# Fitting a nanobody to an acidic face of a MoaD/ThiS family protein

How does a binder grip a surface that is comfortable in water? This site on a MoaD/ThiS family protein spans a strand edge and a neighbouring helical region, both rich in acidic and polar groups. Whatever covers those groups must compensate them for the water they lose.

The target sequence: MIIKVKAFAKFREVFGKELDLELDDRATVEDLIATLCTSYDAHDLIFDESGTIRKYVNILKRGRHIQSLNGIKTELVDGDEVAIFPPVAGG

The starting nanobody (VHH): EVQLVESGGGVVQPGGSLRLSCAASGFPSIPELMYWYRQAAGIERELIARITSGGNIFYVDSVKGRFTISRDNSENTMYLQMNSLRAEDTGLYYCAANSLNEARRRARAYWGQGTLVTVSS

A model of the two together, with the target as the first chain:
Amino acid sequence: MIIKVKAFAKFREVFGKELDLELDDRATVEDLIATLCTSYDAHDLIFDESGTIRKYVNILKRGRHIQSLNGIKTELVDGDEVAIFPPVAGG
Amino acid sequence: EVQLVESGGGVVQPGGSLRLSCAASGFPSIPELMYWYRQAAGIERELIARITSGGNIFYVDSVKGRFTISRDNSENTMYLQMNSLRAEDTGLYYCAANSLNEARRRARAYWGQGTLVTVSS
């Protein structure tokens, strides 16, 4: 499946404004994050030293924050849009 | 076609050493980023080490001082020297690398099949 990622602020500097990720069927947000980290060396940007997603990383699936869904286990379908943006104060 | 093939896994006693290899082929240019991940039974894959084409290295805390990642860009091969092995190091070790198409703004991660490391007395 192909997922469109829209990146903002410091994520835009790393990923560009928009990119497509090629993922396997039944992929989740966790798989999307792994692909971003593997492709762009973004582990420190997204994860803290304990391996937890930084509290100020915001991820939306089709405009809804993943915390209102299933978190990183949220399932993706072909053509979904995912937005990623940092804390407003973390410039 | 892009392929990653791990080798060098085996059975070793605690305190022992193993050297893993990951041969990469079929990439249009050498991958900028190559990774070692491992997976113990019943849990998610975890990153353990990363190396760039320029030789910049990252390790997770659990392997620092015991594992050494390296790569040979001319052979498009990555290595993991594992020393002072412990029972918790047991698992399937995966090589990962990326394919990034800048012109099409598309990225994909590639994974090998894994090589099994068993640390037991």

Numbering runs sequentially along each chain, without an antibody scheme. Every structure and binding outcome here is predicted by computation, and none is measured.

In the starting model, binder residues 105 to 108 of the CDR3 loop lie along the target strand carrying D20 and E22. Binder L33, Y35, L47, R50, N98 and L100 meet the target stretch from C37 to H43. Each step edits the best design so far, which is initially this nanobody.

## Step 1: R105V

Can a short, branched valine replace this CDR3 arginine? R105V is predicted to bind more weakly and is set aside. Binder R105 hydrogen-bonds to the backbone of target F15 and E18, rests against L19, and pairs backbone to backbone with D20. The variant has no reliable placement on the target, so its contacts are unknown. Lost reach or lost charge may be responsible.

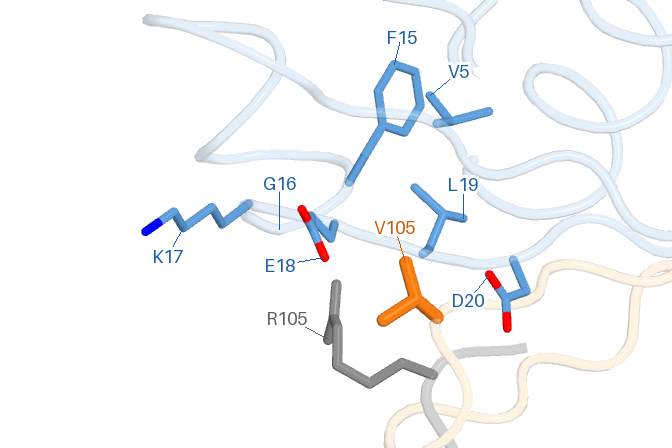
R105V laid onto the earlier design's pose, with the old side chain gray, the new one orange, and target residues including F15, E18, L19 and D20 blue. These views use one predicted model apiece and draw its polar contacts as dashes; the text goes by what most predictions agree on, which may be fewer bonds.

## Step 2: N98R

What about adding an arginine earlier in CDR3? N98R underperforms in silico and is dropped. Binder N98 sits against target S39, whereas the variant cannot be positioned with confidence. A long, charged side chain may be hard to accommodate here, even on an acidic target.

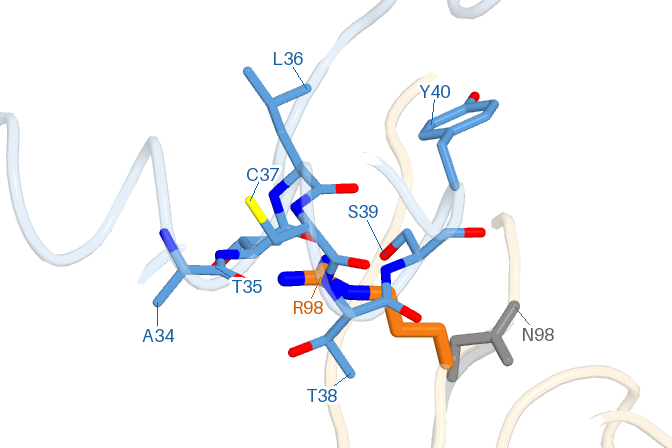
N98R laid onto the earlier design's pose, near target T38, S39 and Y40.

## Step 3: R105K

How does lysine fare at position 105? Predicted binding is about the same, so R105 stays. Binder K105 keeps the backbone pairing with target D20 but gives up the contacts with F15, E18 and L19. Those contacts therefore look dispensable. Set beside valine, lysine suggests that a long, positive side chain is what counts.

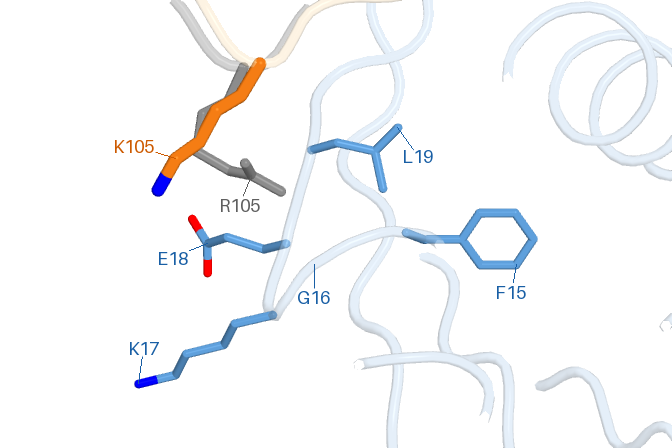
R105K beside target residues F15 through L19.

## Step 4: A103E

Does an extra negative charge in CDR3 matter? A103E leaves predicted binding essentially unchanged and is not kept. Neither alanine nor glutamate holds a steady contact with the target, so the new carboxylate probably stays clear of the acidic surface.

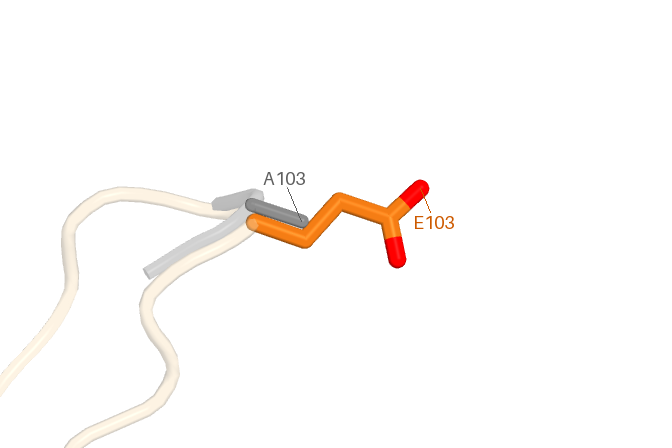
A103E, with no target residue close enough to be drawn.

## Step 5: I57T

What follows when a CDR2 isoleucine becomes the more polar threonine? I57T performs about equally in silico, and I57 remains. Neither residue engages the target consistently. Elsewhere, binder R50 stops packing against target D41, at no evident cost.

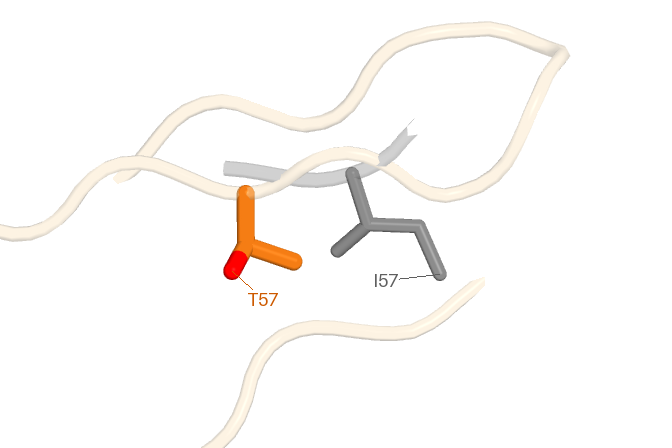
I57T, with no target residue within drawing range.

## Step 6: A97I

How is extra bulk received at the base of CDR3? A97I is a comparable predicted binder and is not carried forward. Position 97 has no stable target contact in either form, but other contacts shift. Binder E44 now touches target E30, binder R45 makes a backbone hydrogen bond to that same residue, and binder N98 reaches target T38. Binder L33, meanwhile, leaves target Y40. Extra contacts in a model need not bring a gain.

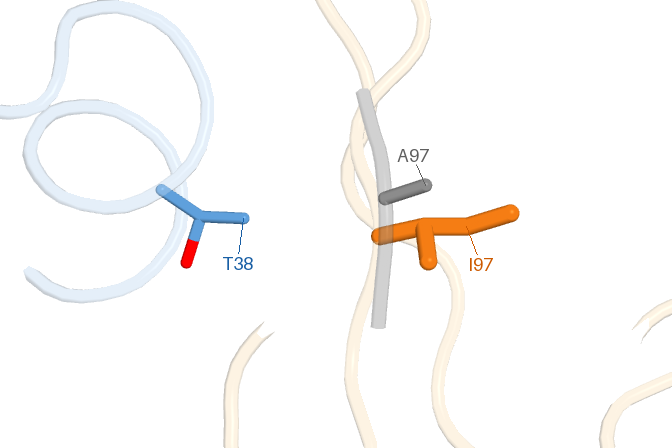
A97I near target T38.

## Step 7: R50Y

Can tyrosine stand in for this CDR2 arginine? R50Y is predicted to diminish binding, so R50 stays. The arginine lies against target D41 and forms a salt bridge with it, while the variant yields no trustworthy arrangement. Tyrosine offers bulk and a hydroxyl but no positive charge, which points to the ion pair as the likely loss.

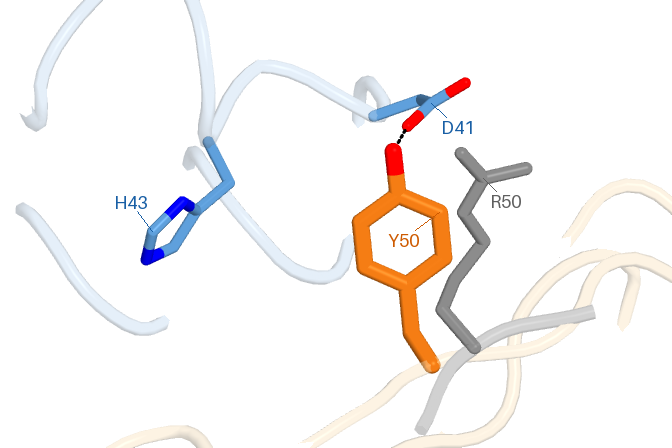
R50Y with target D41 and H43.

## Step 8: R108Y

How does the same exchange play out in CDR3? R108Y is a poorer predicted binder and is discarded. Binder R108 both packs against target E22 and pairs with its charge. With tyrosine the binding geometry is uncertain, plausibly because a neutral ring cannot supply that salt bridge.

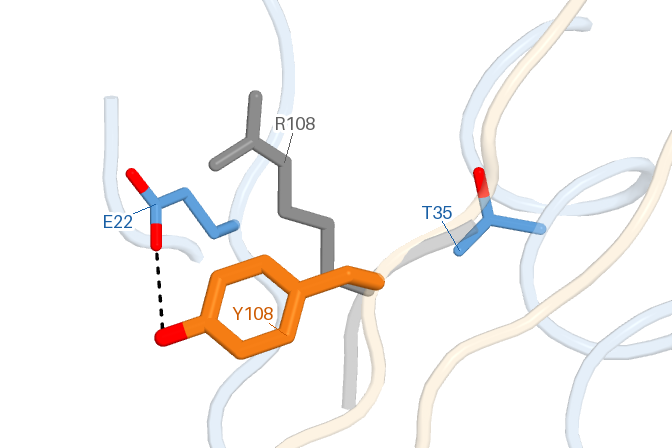
R108Y with target E22 and T35.

## Step 9: A107L

What if the neighbouring alanine grows into leucine? A107L is predicted to bind more weakly, and alanine is retained. Binder A107 forms backbone-to-backbone hydrogen bonds with target D20 and E22, and the variant finds no dependable fit. Leucine has the same backbone groups, so the likely difficulty is a side chain too large to let the strands lie close.

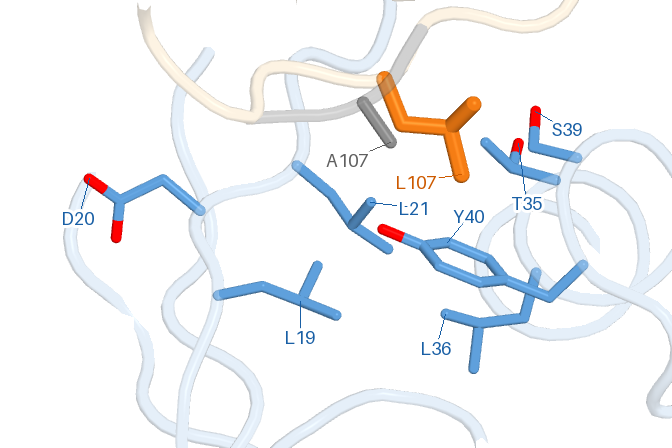
A107L among target residues including L19, L21, L36 and Y40.

## Step 10: R108H

Can histidine do the work of arginine at 108? R108H underperforms in silico and is left behind. Where binder R108 bridges to target E22, no contacts can be reliably assigned for H108. Histidine is shorter and mostly uncharged near neutral pH, so both edits at this position fit a need for positive charge on a long arm.

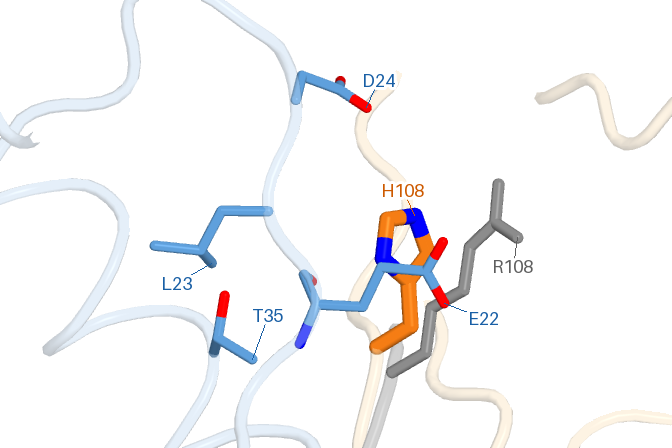
R108H with target E22, L23, D24 and T35.

## Step 11: L100V

What does shortening this CDR3 leucine do? L100V makes little difference to predicted binding and is not adopted. Binder L100 leans on target Y40, and V100 touches both S39 and Y40. Binder N98 also gains contact with target T38, as binder L33 loses target Y40. A smaller hydrophobic group appears adequate here.

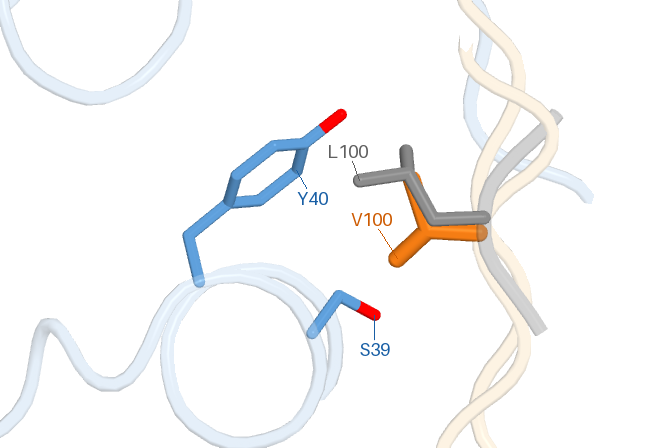
L100V beside target S39 and Y40.

## Step 12: N98Q

Does it matter if the amide at 98 sits one carbon farther out? N98Q is level with the best design so far in silico, so N98 stays. Glutamine keeps the contact with target S39 and adds T38. Binder Y35 gains a hydrogen bond to target D41, and binder L33 parts from target Y40. The position seems to accept a modest neutral extension more readily than arginine.

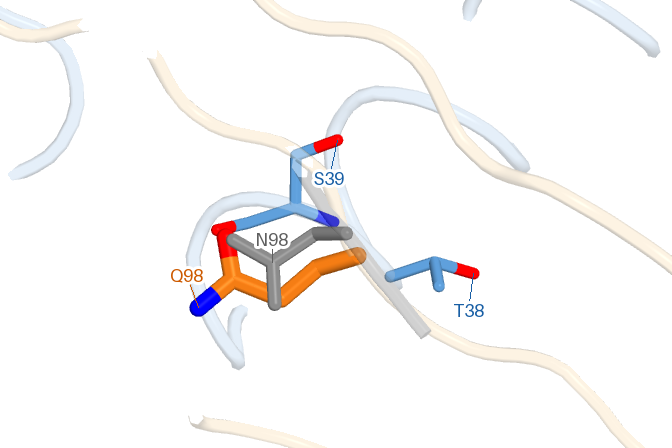
N98Q beside target T38 and S39.

## Step 13: F58K

What happens when a CDR2 phenylalanine becomes lysine? F58K is predicted to bind far more tightly and becomes the best design so far. Binder F58 only grazes target D44, whereas K58 forms a salt bridge with it. An aromatic ring offers a carboxylate little, so the new charge pair is the probable source of the gain. The gain comes even though binder L33 loses contact with target Y40.

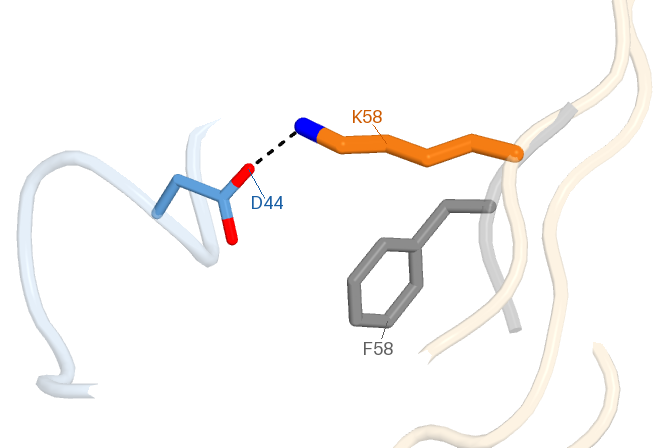
F58K with target D44.

## Step 14: S53D

With K58 in place, how does an aspartate in CDR2 fare? S53D is predicted to boost binding and is carried forward. Neither serine nor aspartate contacts the target steadily, although binder L33 regains its contact with target Y40. An effect on loop shape is possible, but the contacts do not establish a cause.

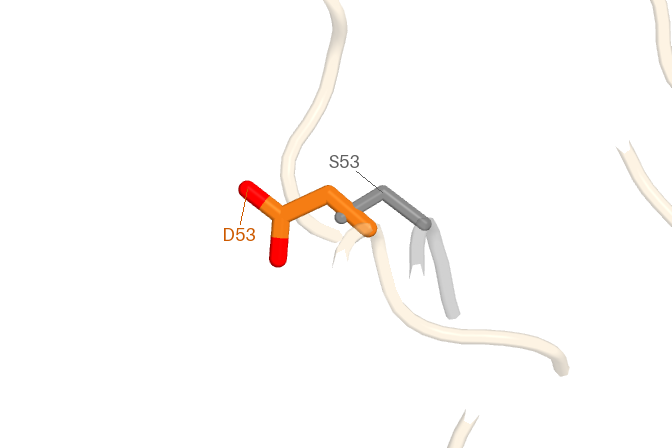
S53D, with no target residue near enough to appear.

## Step 15: L33I

Are leucine and isoleucine interchangeable in CDR1? L33I is a far poorer predicted binder, so L33 stays. Leucine touches target Y40 and D41, while isoleucine touches only D41. Binder Y35 also loses its hydrogen bond to the backbone of target D41, and binder R50 no longer packs against that residue. Binder E44 gains contact with target E30 and K73, including a salt bridge to K73, without rescuing the result.

Earlier steps lose the Y40 contact harmlessly, so it is unlikely to explain this alone. Branching nearer the backbone may instead disturb the whole cluster around target D41.

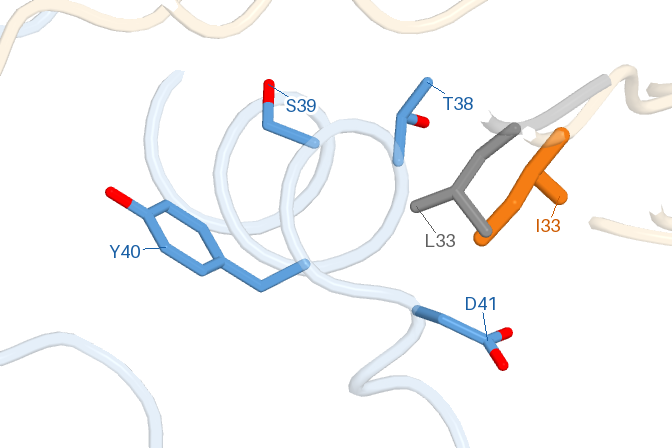
L33I with target T38, S39, Y40 and D41.

## Step 16: L100I

What does the same swap do in CDR3? L100I outperforms the best design so far in silico and is kept. Both side chains rest on target Y40, so the contacts alone do not explain the difference. Isoleucine may fit the ring more snugly. Valine shares its early branch point yet makes little difference in the starting design, so size or the intervening edits may also matter.

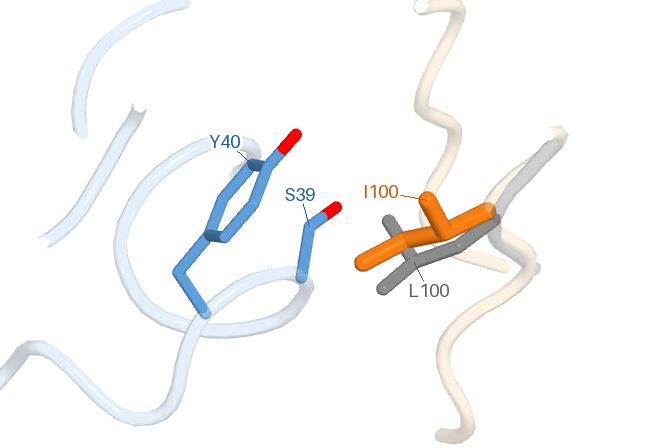
L100I beside target S39 and Y40.

## Step 17: P28T

Does replacing a CDR1 proline with threonine have an effect? P28T is predicted to bind about as well and is not retained. Neither residue has a lasting target contact, and proline's restraint on the backbone appears unimportant here.

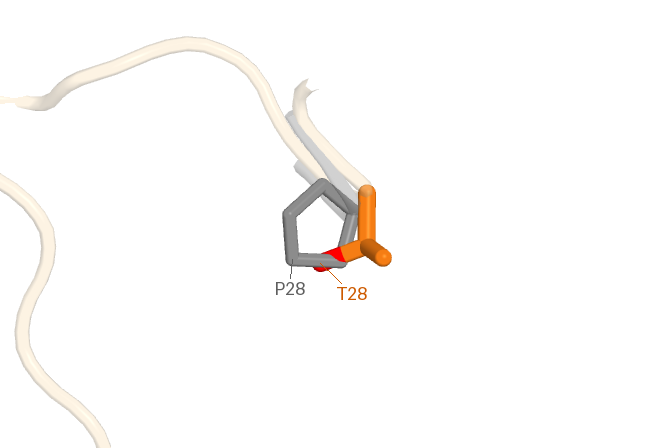
P28T, with no target residue close enough to show.

## What this target wants from a binder

The best design overall is S53D+F58K+L100I. It is a far better predicted binder than the starting nanobody, and its interface is modelled with moderate confidence.

Its sequence: EVQLVESGGGVVQPGGSLRLSCAASGFPSIPELMYWYRQAAGIERELIARITDGGNIKYVDSVKGRFTISRDNSENTMYLQMNSLRAEDTGLYYCAANSINEARRRARAYWGQGTLVTVSS

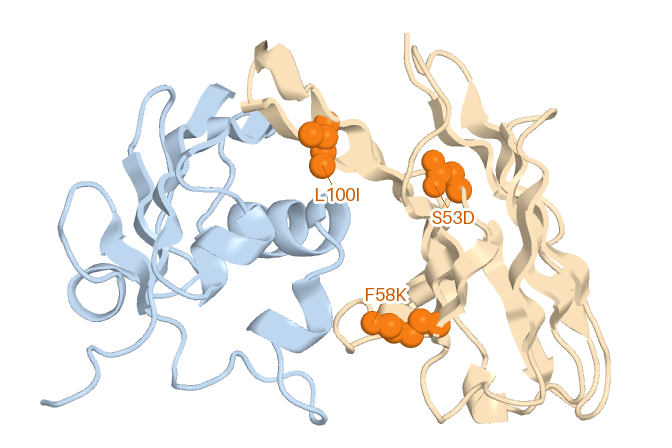
The whole final complex, with the target pale blue, the binder pale orange, and side chains that differ from the start as orange spheres.

The predictions favor long, positive side chains placed opposite particular carboxylates: binder R50 with target D41, binder K58 with target D44, and binder R108 with target E22. Binder R106 similarly pairs with target D20, though no edit tests it. Placement appears to count for more than net charge, since arginine at binder position 98 is disfavored and aspartate at 53 is favored.

Along the target strand, the models favor CDR3 backbone pairing with target D20 and E22, with a small alanine at binder position 107 and arginine or lysine at 105. Around target T38 to D41, they favor leucine at binder position 33, isoleucine at 100 and a neutral amide at 98. Binder Y35 and Y37 add hydrogen bonds there, though their importance is untested.

The predictions argue against replacing binder R50 or R108 with the largely neutral rings tried here, shortening position 105 to valine, or crowding positions 98 and 107. Even leucine and isoleucine need judging position by position, because the exchange that helps predicted binding at 100 sharply diminishes it at 33.